# Mutating a minibinder against the manganese transport regulator

A phenylalanine on one helix of the manganese transport regulator from Bacillota offered its ring to both helices of a 93-residue minibinder, the starting point for a series of mutants. All structures and outcomes described here were computed, and none was measured in an experiment.

Target sequence: MEKKKGFYTLKGYQKGEPESMTASMEDYLEMICRLLLSEEVVRVSQLALMLHVQPSSASKMVKNLKDDGYLLSERYGYIRLTDKGKHAGDYLLFRHDILNRFLCLINQSEDELEQVEKIEHFINKETVYNIEKFLEQHEK

Starting binder: GRRRAFRRRVRRYLLYMRVERPFNVYFMAQFARALRAARAELRRTRDPASRAAIRAEIRRYRRAMRYLPRNYRRGQRRLARKLLREIRRYRRQ

Folding the sequences together gives this model.
């Protein structure tokens, strides 16, 4: 199967390719990483609350993330990251921050979180790093 | 001097307005492609749970495609107002 250079369909990105994650999976992993910045462990109920989803939906997604190697299966039902999960999550947090700062700069606004949440899953790493470079040149 | 600093600020706002357009165009194109692909997949899918998931994706893409142009116009208006404010400030000093 031949794919055009530099483009990957959003469907293909979301079909569970070995290194692809769906937008929903990214939202969950990002939130887990945020909670772990201030908590030693994360519970499914906290995740459901913060993401505004039903506990059953959160449980199912946590299982999917465990099956894909991003989360550890821990005794007592707590959520922890694998090394793969931490590396992916750290990038997701970085991407979110870079995009918010970029949009705030170019729109001269205080908060662009709604736009970031709609677009962040559909921008490649190279573009995020180029945006970081742009910020270094223009934020000061 | 004062004039050079003013010109630099004006050029920055004009740059930001110019950068925002291709950024928005890029994402509109990405969502349009994803929407076409999702609709094609829906036509080929019989499983009710899978169909529901694809419909959820279609809704997500359609919401983004409505939001982005509105947000772009809002951002452009905000930048224009800030630019005019800088011009007024410079002329008073």
């Amino acid at each position: 199967m031949e794919k055009k250079k530099g483009f990957y369909t959003l469907k293909g990105y979301q079909k569970g390719e070995p290194e692809s994650m769906t937008a929903s999976m990214e939202d969950y992993l990002e939130m887990i990483c945020r909670l772990l910045l201030s908590e030693e462990v994360v519970r499914v109920s906290q995740l459901a609350l913060m993401l505004h989803v039903q506990p059953s939906s959160a449980s199912k997604m946590v299982k999917n993330l465990k099956d894909d190697g991003y989360l550890l299966s821990e005794r007592y039902g707590y959520i922890r990251l694998t090394d793969k999960g931490k590396h992916a999550g750290d990038y997701l947090l970085f991407r979110h921050d870079i995009l918010n700062r970029f949009l705030c700069l170019i729109n001269q606004s205080e908060d662009e979180l709604e736009q970031v949440e709609k677009i962040e899953h559909f921008i490649n790493k190279e573009t995020v790093y180029n945006i970081e470079k742009f910020l270094e040149q223009h934020e000061k | 001097g004062r004039r050079r600093a003013f010109r630099r600020r004006v050029r920055r706002y004009l740059l930001y307005m110019r950068v925002e357009r291709p950024f928005n165009v890029y994402f509109m194109a990405q969502f349009a492609r994803a929407l076409r692909a999702a609709r094609a997949e829906l036509r080929r899918t019989r499983d009710p749970a899978s169909r529901a998931a694809i419909r959820a994706e279609i809704r997500r893409y359609r919401r983004a495609m409505r939001y982005l142009p509105r947000n772009y116009r809002r951002g452009q208006r905000r930048l224009a107002r800030k630019l005019l404010r800088e011009i007024r400030r410079y002329r008073r000093q």

That phenylalanine was target F122. The site also included hydrophobic F102, I106 and I119 and a polar loop around Q108. Each mutant was made from, and compared with, the current lead, initially the starting design.

## 1. E57->N + R60->L + Y67->A

E57->N + R60->L + Y67->A, all in binder helix 2, was predicted to bind far worse. Y67 had rested against target E114, Q115 and K118, R60 had only grazed the target, and E57 had no steady partner. The mutant could not be placed reliably. Losing the tyrosine ring was a plausible cause, but no mutation was tested alone.

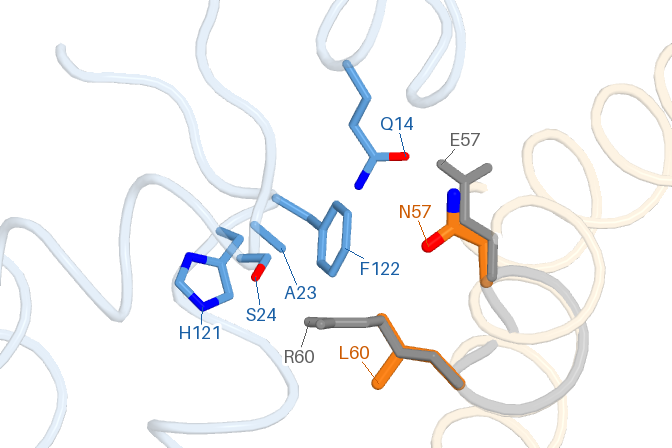
R60->L and E57->N overlaid on the earlier pose near target A23, S24, H121 and F122, with old side chains gray, new ones orange and target residues blue. Here and below, any dashes link polar atoms that lie close in one sampled model; a bond that most other predictions lack is treated as absent in the text.

## 2. F23->L

F23->L underperformed badly in silico. From helix 1, F23 had reached a hydrophobic patch of target F102, L103 and I119, and the leucine version yielded no dependable complex. Leucine is also hydrophobic, so the patch probably needed the ring's size or shape.

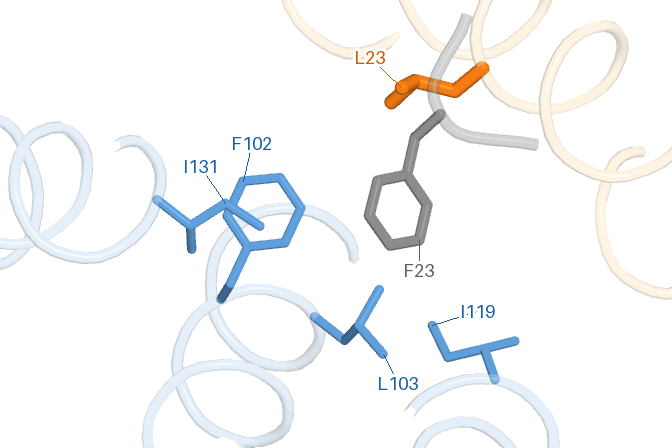
F23->L overlaid on the earlier pose beside target F102, L103, I119 and I131.

## 3. K82->R

Predicted affinity was much lower with K82->R. The helix 2 lysine had lain against target Q108, and with arginine the binder's position became uncertain. The positive charge was preserved, and the old contact did not explain so large a drop.

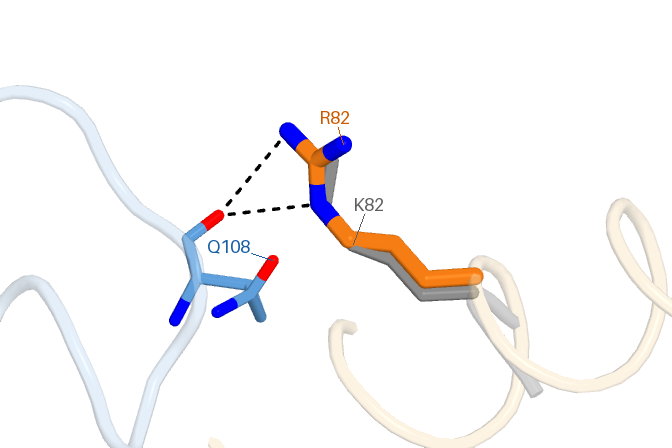
K82->R next to target Q108.

## 4. Y26->W + F31->M + N71->R

Y26->W + F31->M + N71->R was predicted to be strongly deleterious. In helix 1, Y26 had brushed target F122 and N124, and F31 had leaned on F122. In helix 2, N71 had hydrogen-bonded to target Q115. No trustworthy structure emerged. The larger tryptophan or arginine may have crowded the interface, though the effects could not be separated.

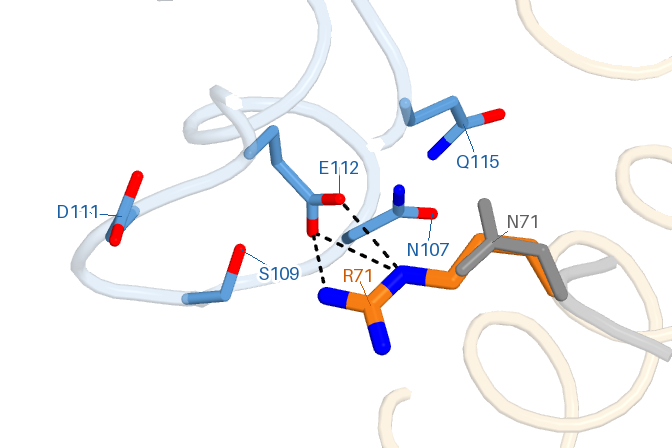
N71->R near target N107, E112 and Q115.

## 5. Y13->E + L15->I + K82->Y

Y13->E + L15->I + K82->Y was predicted to impair binding severely. Binder Y13 and K82 had both met target Q108, while L15 had touched target F134. The mutant, which had no reliable placement, lost a positive charge, gained a negative one and added a branch close to the helix backbone. Any of these could have contributed.

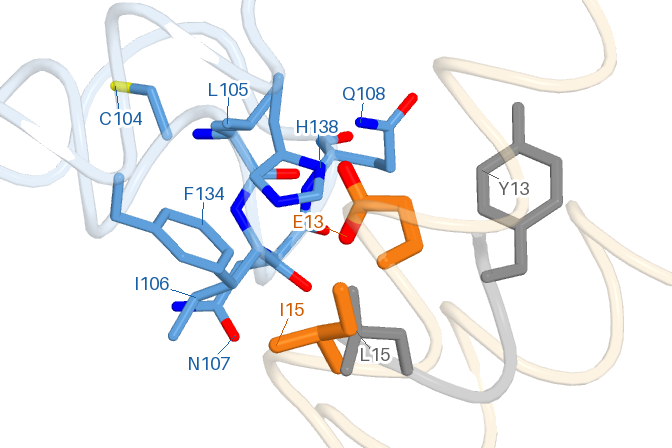
Binder Y13->E and L15->I superimposed on the earlier pose near target Q108, F134 and H138.

## 6. Y61->Q

With Y61->Q, predicted affinity fell sharply. The helix 2 tyrosine had packed against target F122, and no convincing complex was modelled without it. A flexible, polar glutamine was probably a poor substitute for an aromatic partner to that ring.

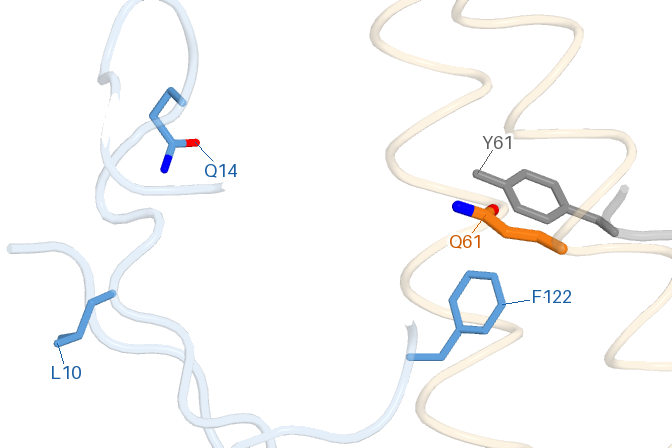
Y61->Q with target L10, Q14 and F122.

## 7. Y16->F

Y16->F was predicted to bind much worse. Binder Y16, in helix 1, had covered target L105, I106 and Q108, and removing only its hydroxyl left the binding mode unresolved. A polar tip may have suited the neighbourhood of Q108, although no hydrogen bond was modelled there.

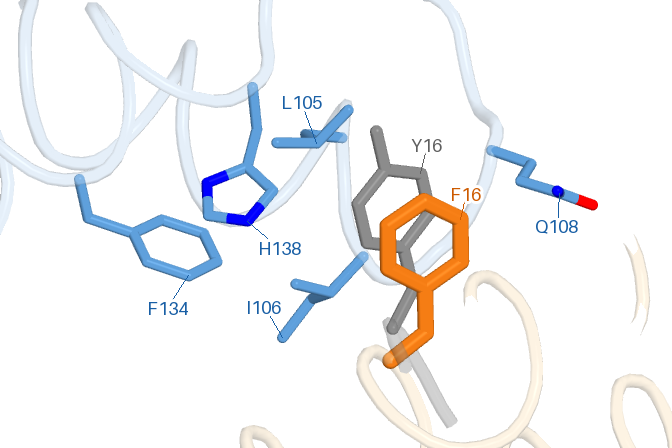
Y16->F among target L105, I106, Q108 and F134.

## 8. L79->F

L79->F underperformed by a wide margin in silico, leaving the starting design as the current lead. The helix 2 leucine had sat against target I106 and Q108. A rigid ring may have been too bulky beside the loop, but there was no reliable structure to confirm this.

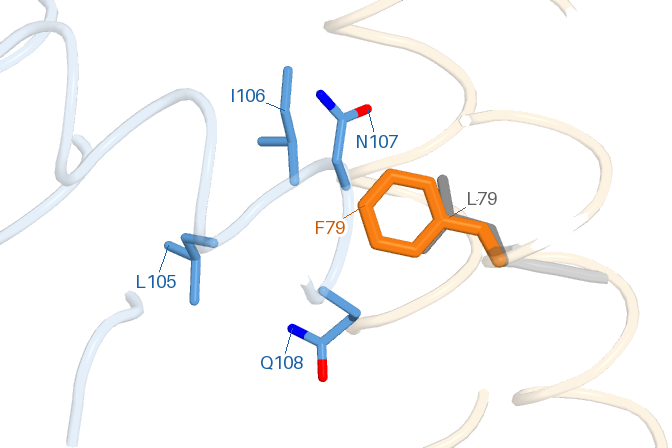
L79->F superimposed on the earlier pose by target I106, N107 and Q108.

## 9. E20->Q

E20->Q was predicted to improve binding greatly and became the current lead. In helix 1, glutamate had simply rested on target I106. Glutamine kept that contact and added hydrogen bonds to the I106 backbone and to target N107. Its amide can donate hydrogen bonds, which a charged carboxylate cannot, and it is less costly to bury, so both properties probably helped. Elsewhere, binder L15 reached target H138 and binder Y26 reached target I123, while binder L79 left I106.

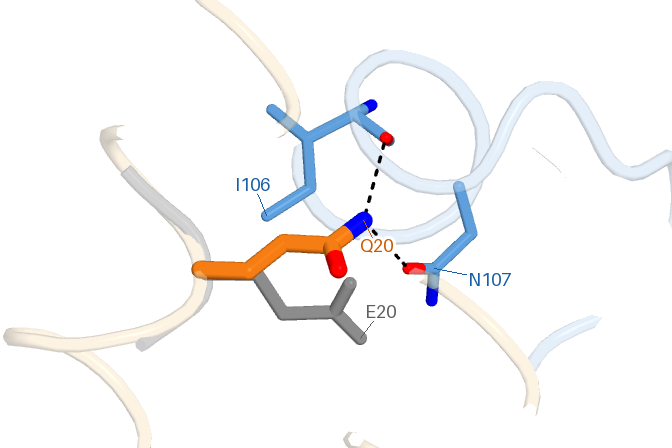
E20->Q beside target I106 and N107.

## 10. Y16->E + F27->W + L79->N

Predicted affinity was far lower for Y16->E + F27->W + L79->N. Binder Y16 had covered target L105, I106 and Q108, F27 had nestled among target I119, F122 and I123, and L79 had touched Q108. The new contacts could not be established. A charge facing hydrophobic residues and an oversized ring were both possible causes.

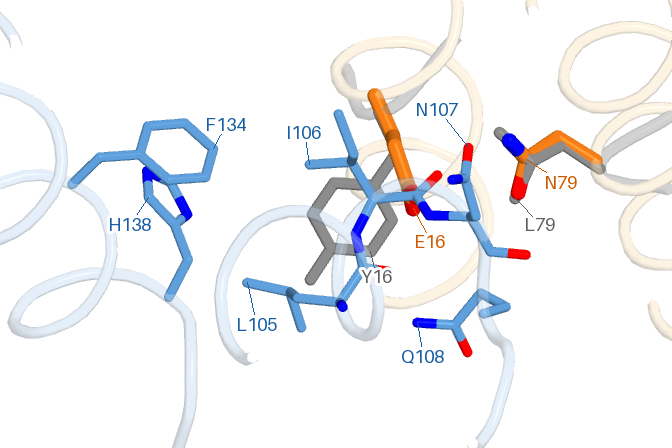
Y16->E and L79->N overlaid on the earlier pose near target L105, I106 and Q108.

## 11. N71->M

N71->M was predicted to be neutral and was not kept. Asparagine had hydrogen-bonded to target Q115, and methionine packed against the same residue instead. The bond was apparently dispensable, or the new packing made up for it.

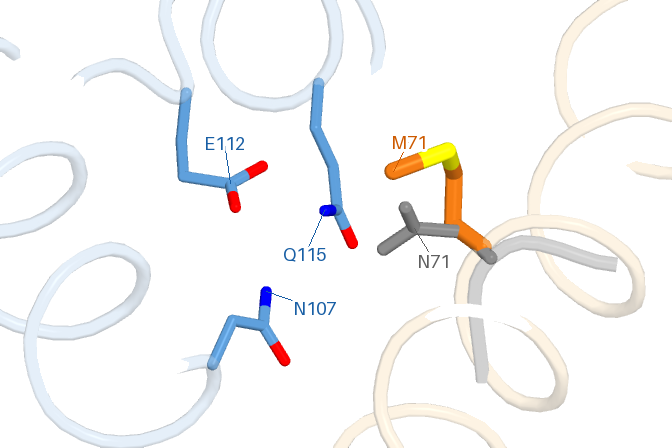
N71->M with target N107, E112 and Q115.

## 12. R60->N

R60->N left predicted affinity about unchanged, so arginine stayed. In the current lead, R60 had formed a salt bridge with target D27, whereas the shorter asparagine made no lasting contact. Charge pairs can contribute little when water competes for both partners, which may have applied here.

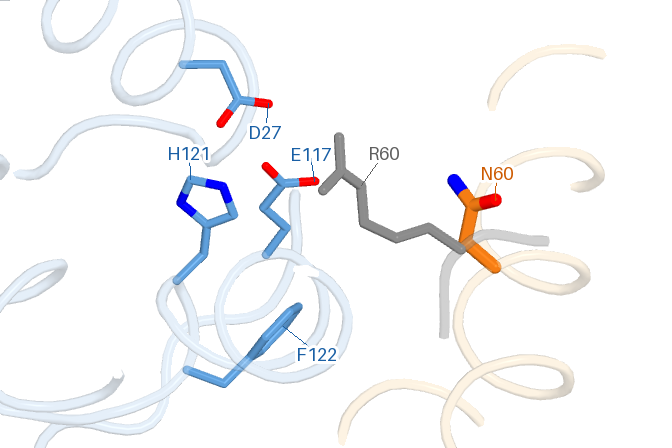
R60->N near target D27, H121 and F122.

## 13. F31->L

F31->L outperformed the current lead in silico and replaced it, carrying Q20 along. Phenylalanine had touched target I119 and F122, while leucine touched only F122. Binder A38 and R60 gained contacts with target F7 and A23, respectively. The smaller hydrophobic side chain may have let nearby parts of the binder settle closer.

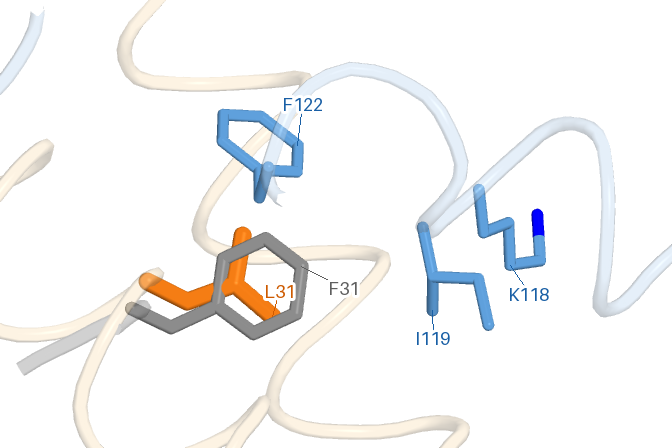
F31->L beside target K118, I119 and F122.

## 14. L68->F + L79->Y + K82->R

L68->F + L79->Y + K82->R was predicted to be highly deleterious. Along helix 2, L68 had contacted target I119, and L79 and K82 had contacted target Q108. With all three enlarged, no credible arrangement emerged. This echoed the earlier results for K82->R and for a ring at position 79, but left the effect of L68->F unknown.

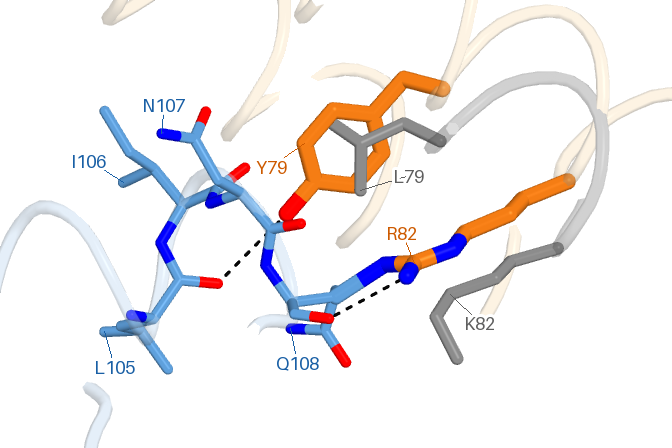
L79->Y and K82->R by target I106, N107 and Q108.

## 15. Y16->M

Y16->M was predicted to bind worse and was dropped. Methionine retained tyrosine's contacts with target L105 and I106 but exchanged Q108 for F134. Binder K82 gained a hydrogen bond to the Q108 backbone, while contacts with target F7 and S109 disappeared. Together with Y16->F, this suggested that the position benefited from both a hydrophobic body and a polar tip.

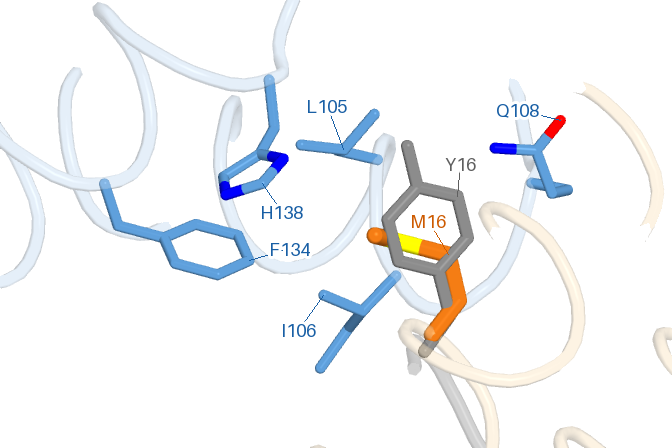
Y16->M among target L105, I106, Q108 and F134.

## 16. Y13->L

Binder Y13->L performed on a par with the current lead in silico and was not adopted. Leucine lay against target Q108 as tyrosine had, although binder A38 and E41 lost touch with target F7. This helix 1 position did not seem to require a ring.

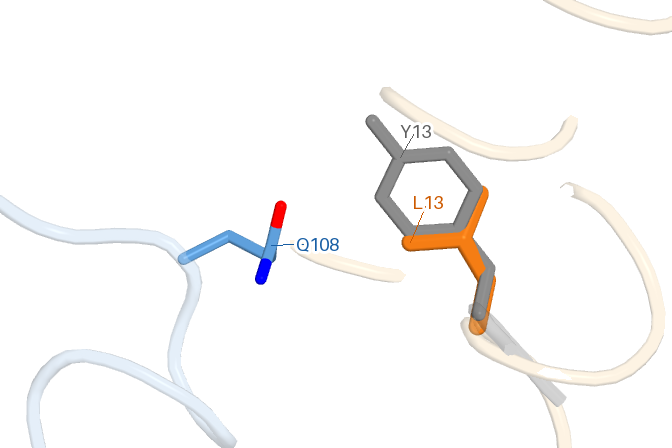
Binder Y13->L next to target Q108.

## 17. E57->D

Predicted binding was about the same after E57->D, and glutamate was retained. E57 had hydrogen-bonded to the side chain and backbone of target S24 in the current lead. The shorter aspartate instead hydrogen-bonded to and packed against target Y13, which binder A38, E41 and I54 now also touched. Contacts with target F7 and A23 were lost, so gains and losses may have cancelled.

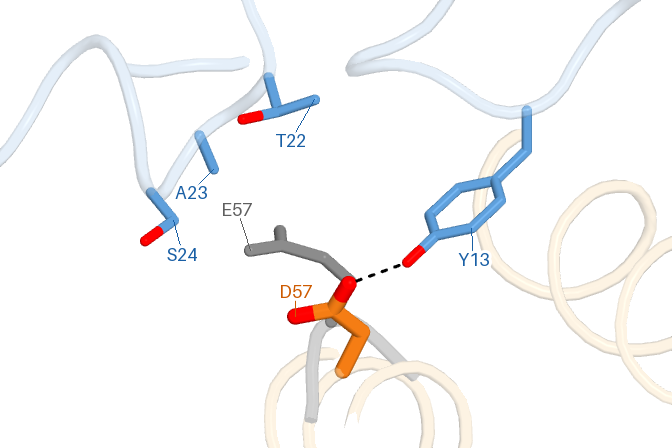
E57->D with target Y13, T22, A23 and S24.

## 18. P22->A + F27->L + R33->G

P22->A + F27->L + R33->G, all in helix 1, was predicted to be beneficial and was kept. Position 22 had no steady target contact before or after, and glycine gave up R33's glancing contact with target L10. L27 retained target I119 and I123 but released F122. Binder F23 additionally reached I123, while contacts with target F7 and E114 were lost. Removing proline may have steadied the helix, or leucine may have fitted better, but neither was tested alone.

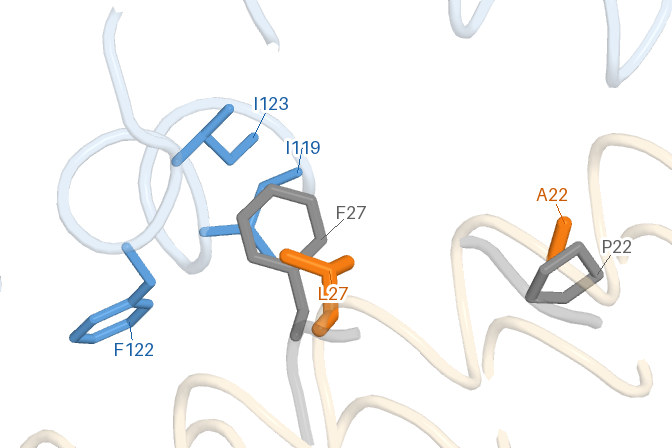
F27->L and P22->A shown with target I119, F122 and I123.

## The final design

The best design combined E20->Q + P22->A + F27->L + F31->L + R33->G. It was predicted to bind far better than the start, with a confidently modelled interface.

Final binder: GRRRAFRRRVRRYLLYMRVQRAFNVYLMAQLAGALRAARAELRRTRDPASRAAIRAEIRRYRRAMRYLPRNYRRGQRRLARKLLREIRRYRRQ

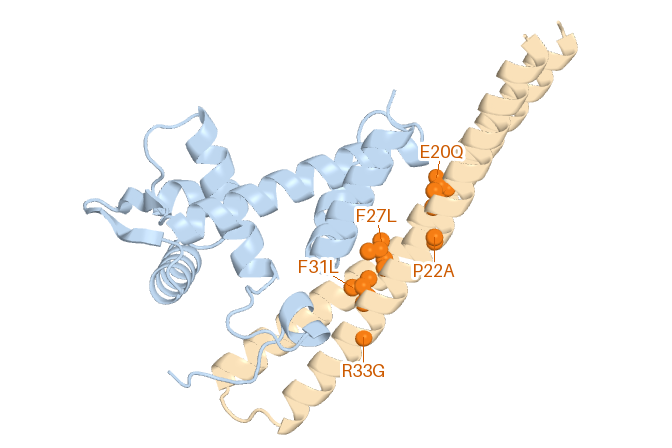
The final complex, with the target pale blue, the binder pale orange and side chains that differ from the start as orange spheres.

## What this target wanted from a binder

The predictions favored aromatic anchors at binder F23, against target F102, L103 and I119, at Y61, against target F122, and at Y16, spanning target L105, I106 and Q108. They strongly favored a neutral amide at binder position 20, hydrogen-bonding to target I106 and N107. Leucine was preferred over phenylalanine at position 31 and was at least compatible with improvement at 27. Binder positions 13, 57, 60 and 71 each tolerated the one substitution tested alone there.

The predictions argued against shrinking the aromatic anchors, even by the hydroxyl of Y16, and against enlarging binder L79 or K82 beside the target's Q108 loop.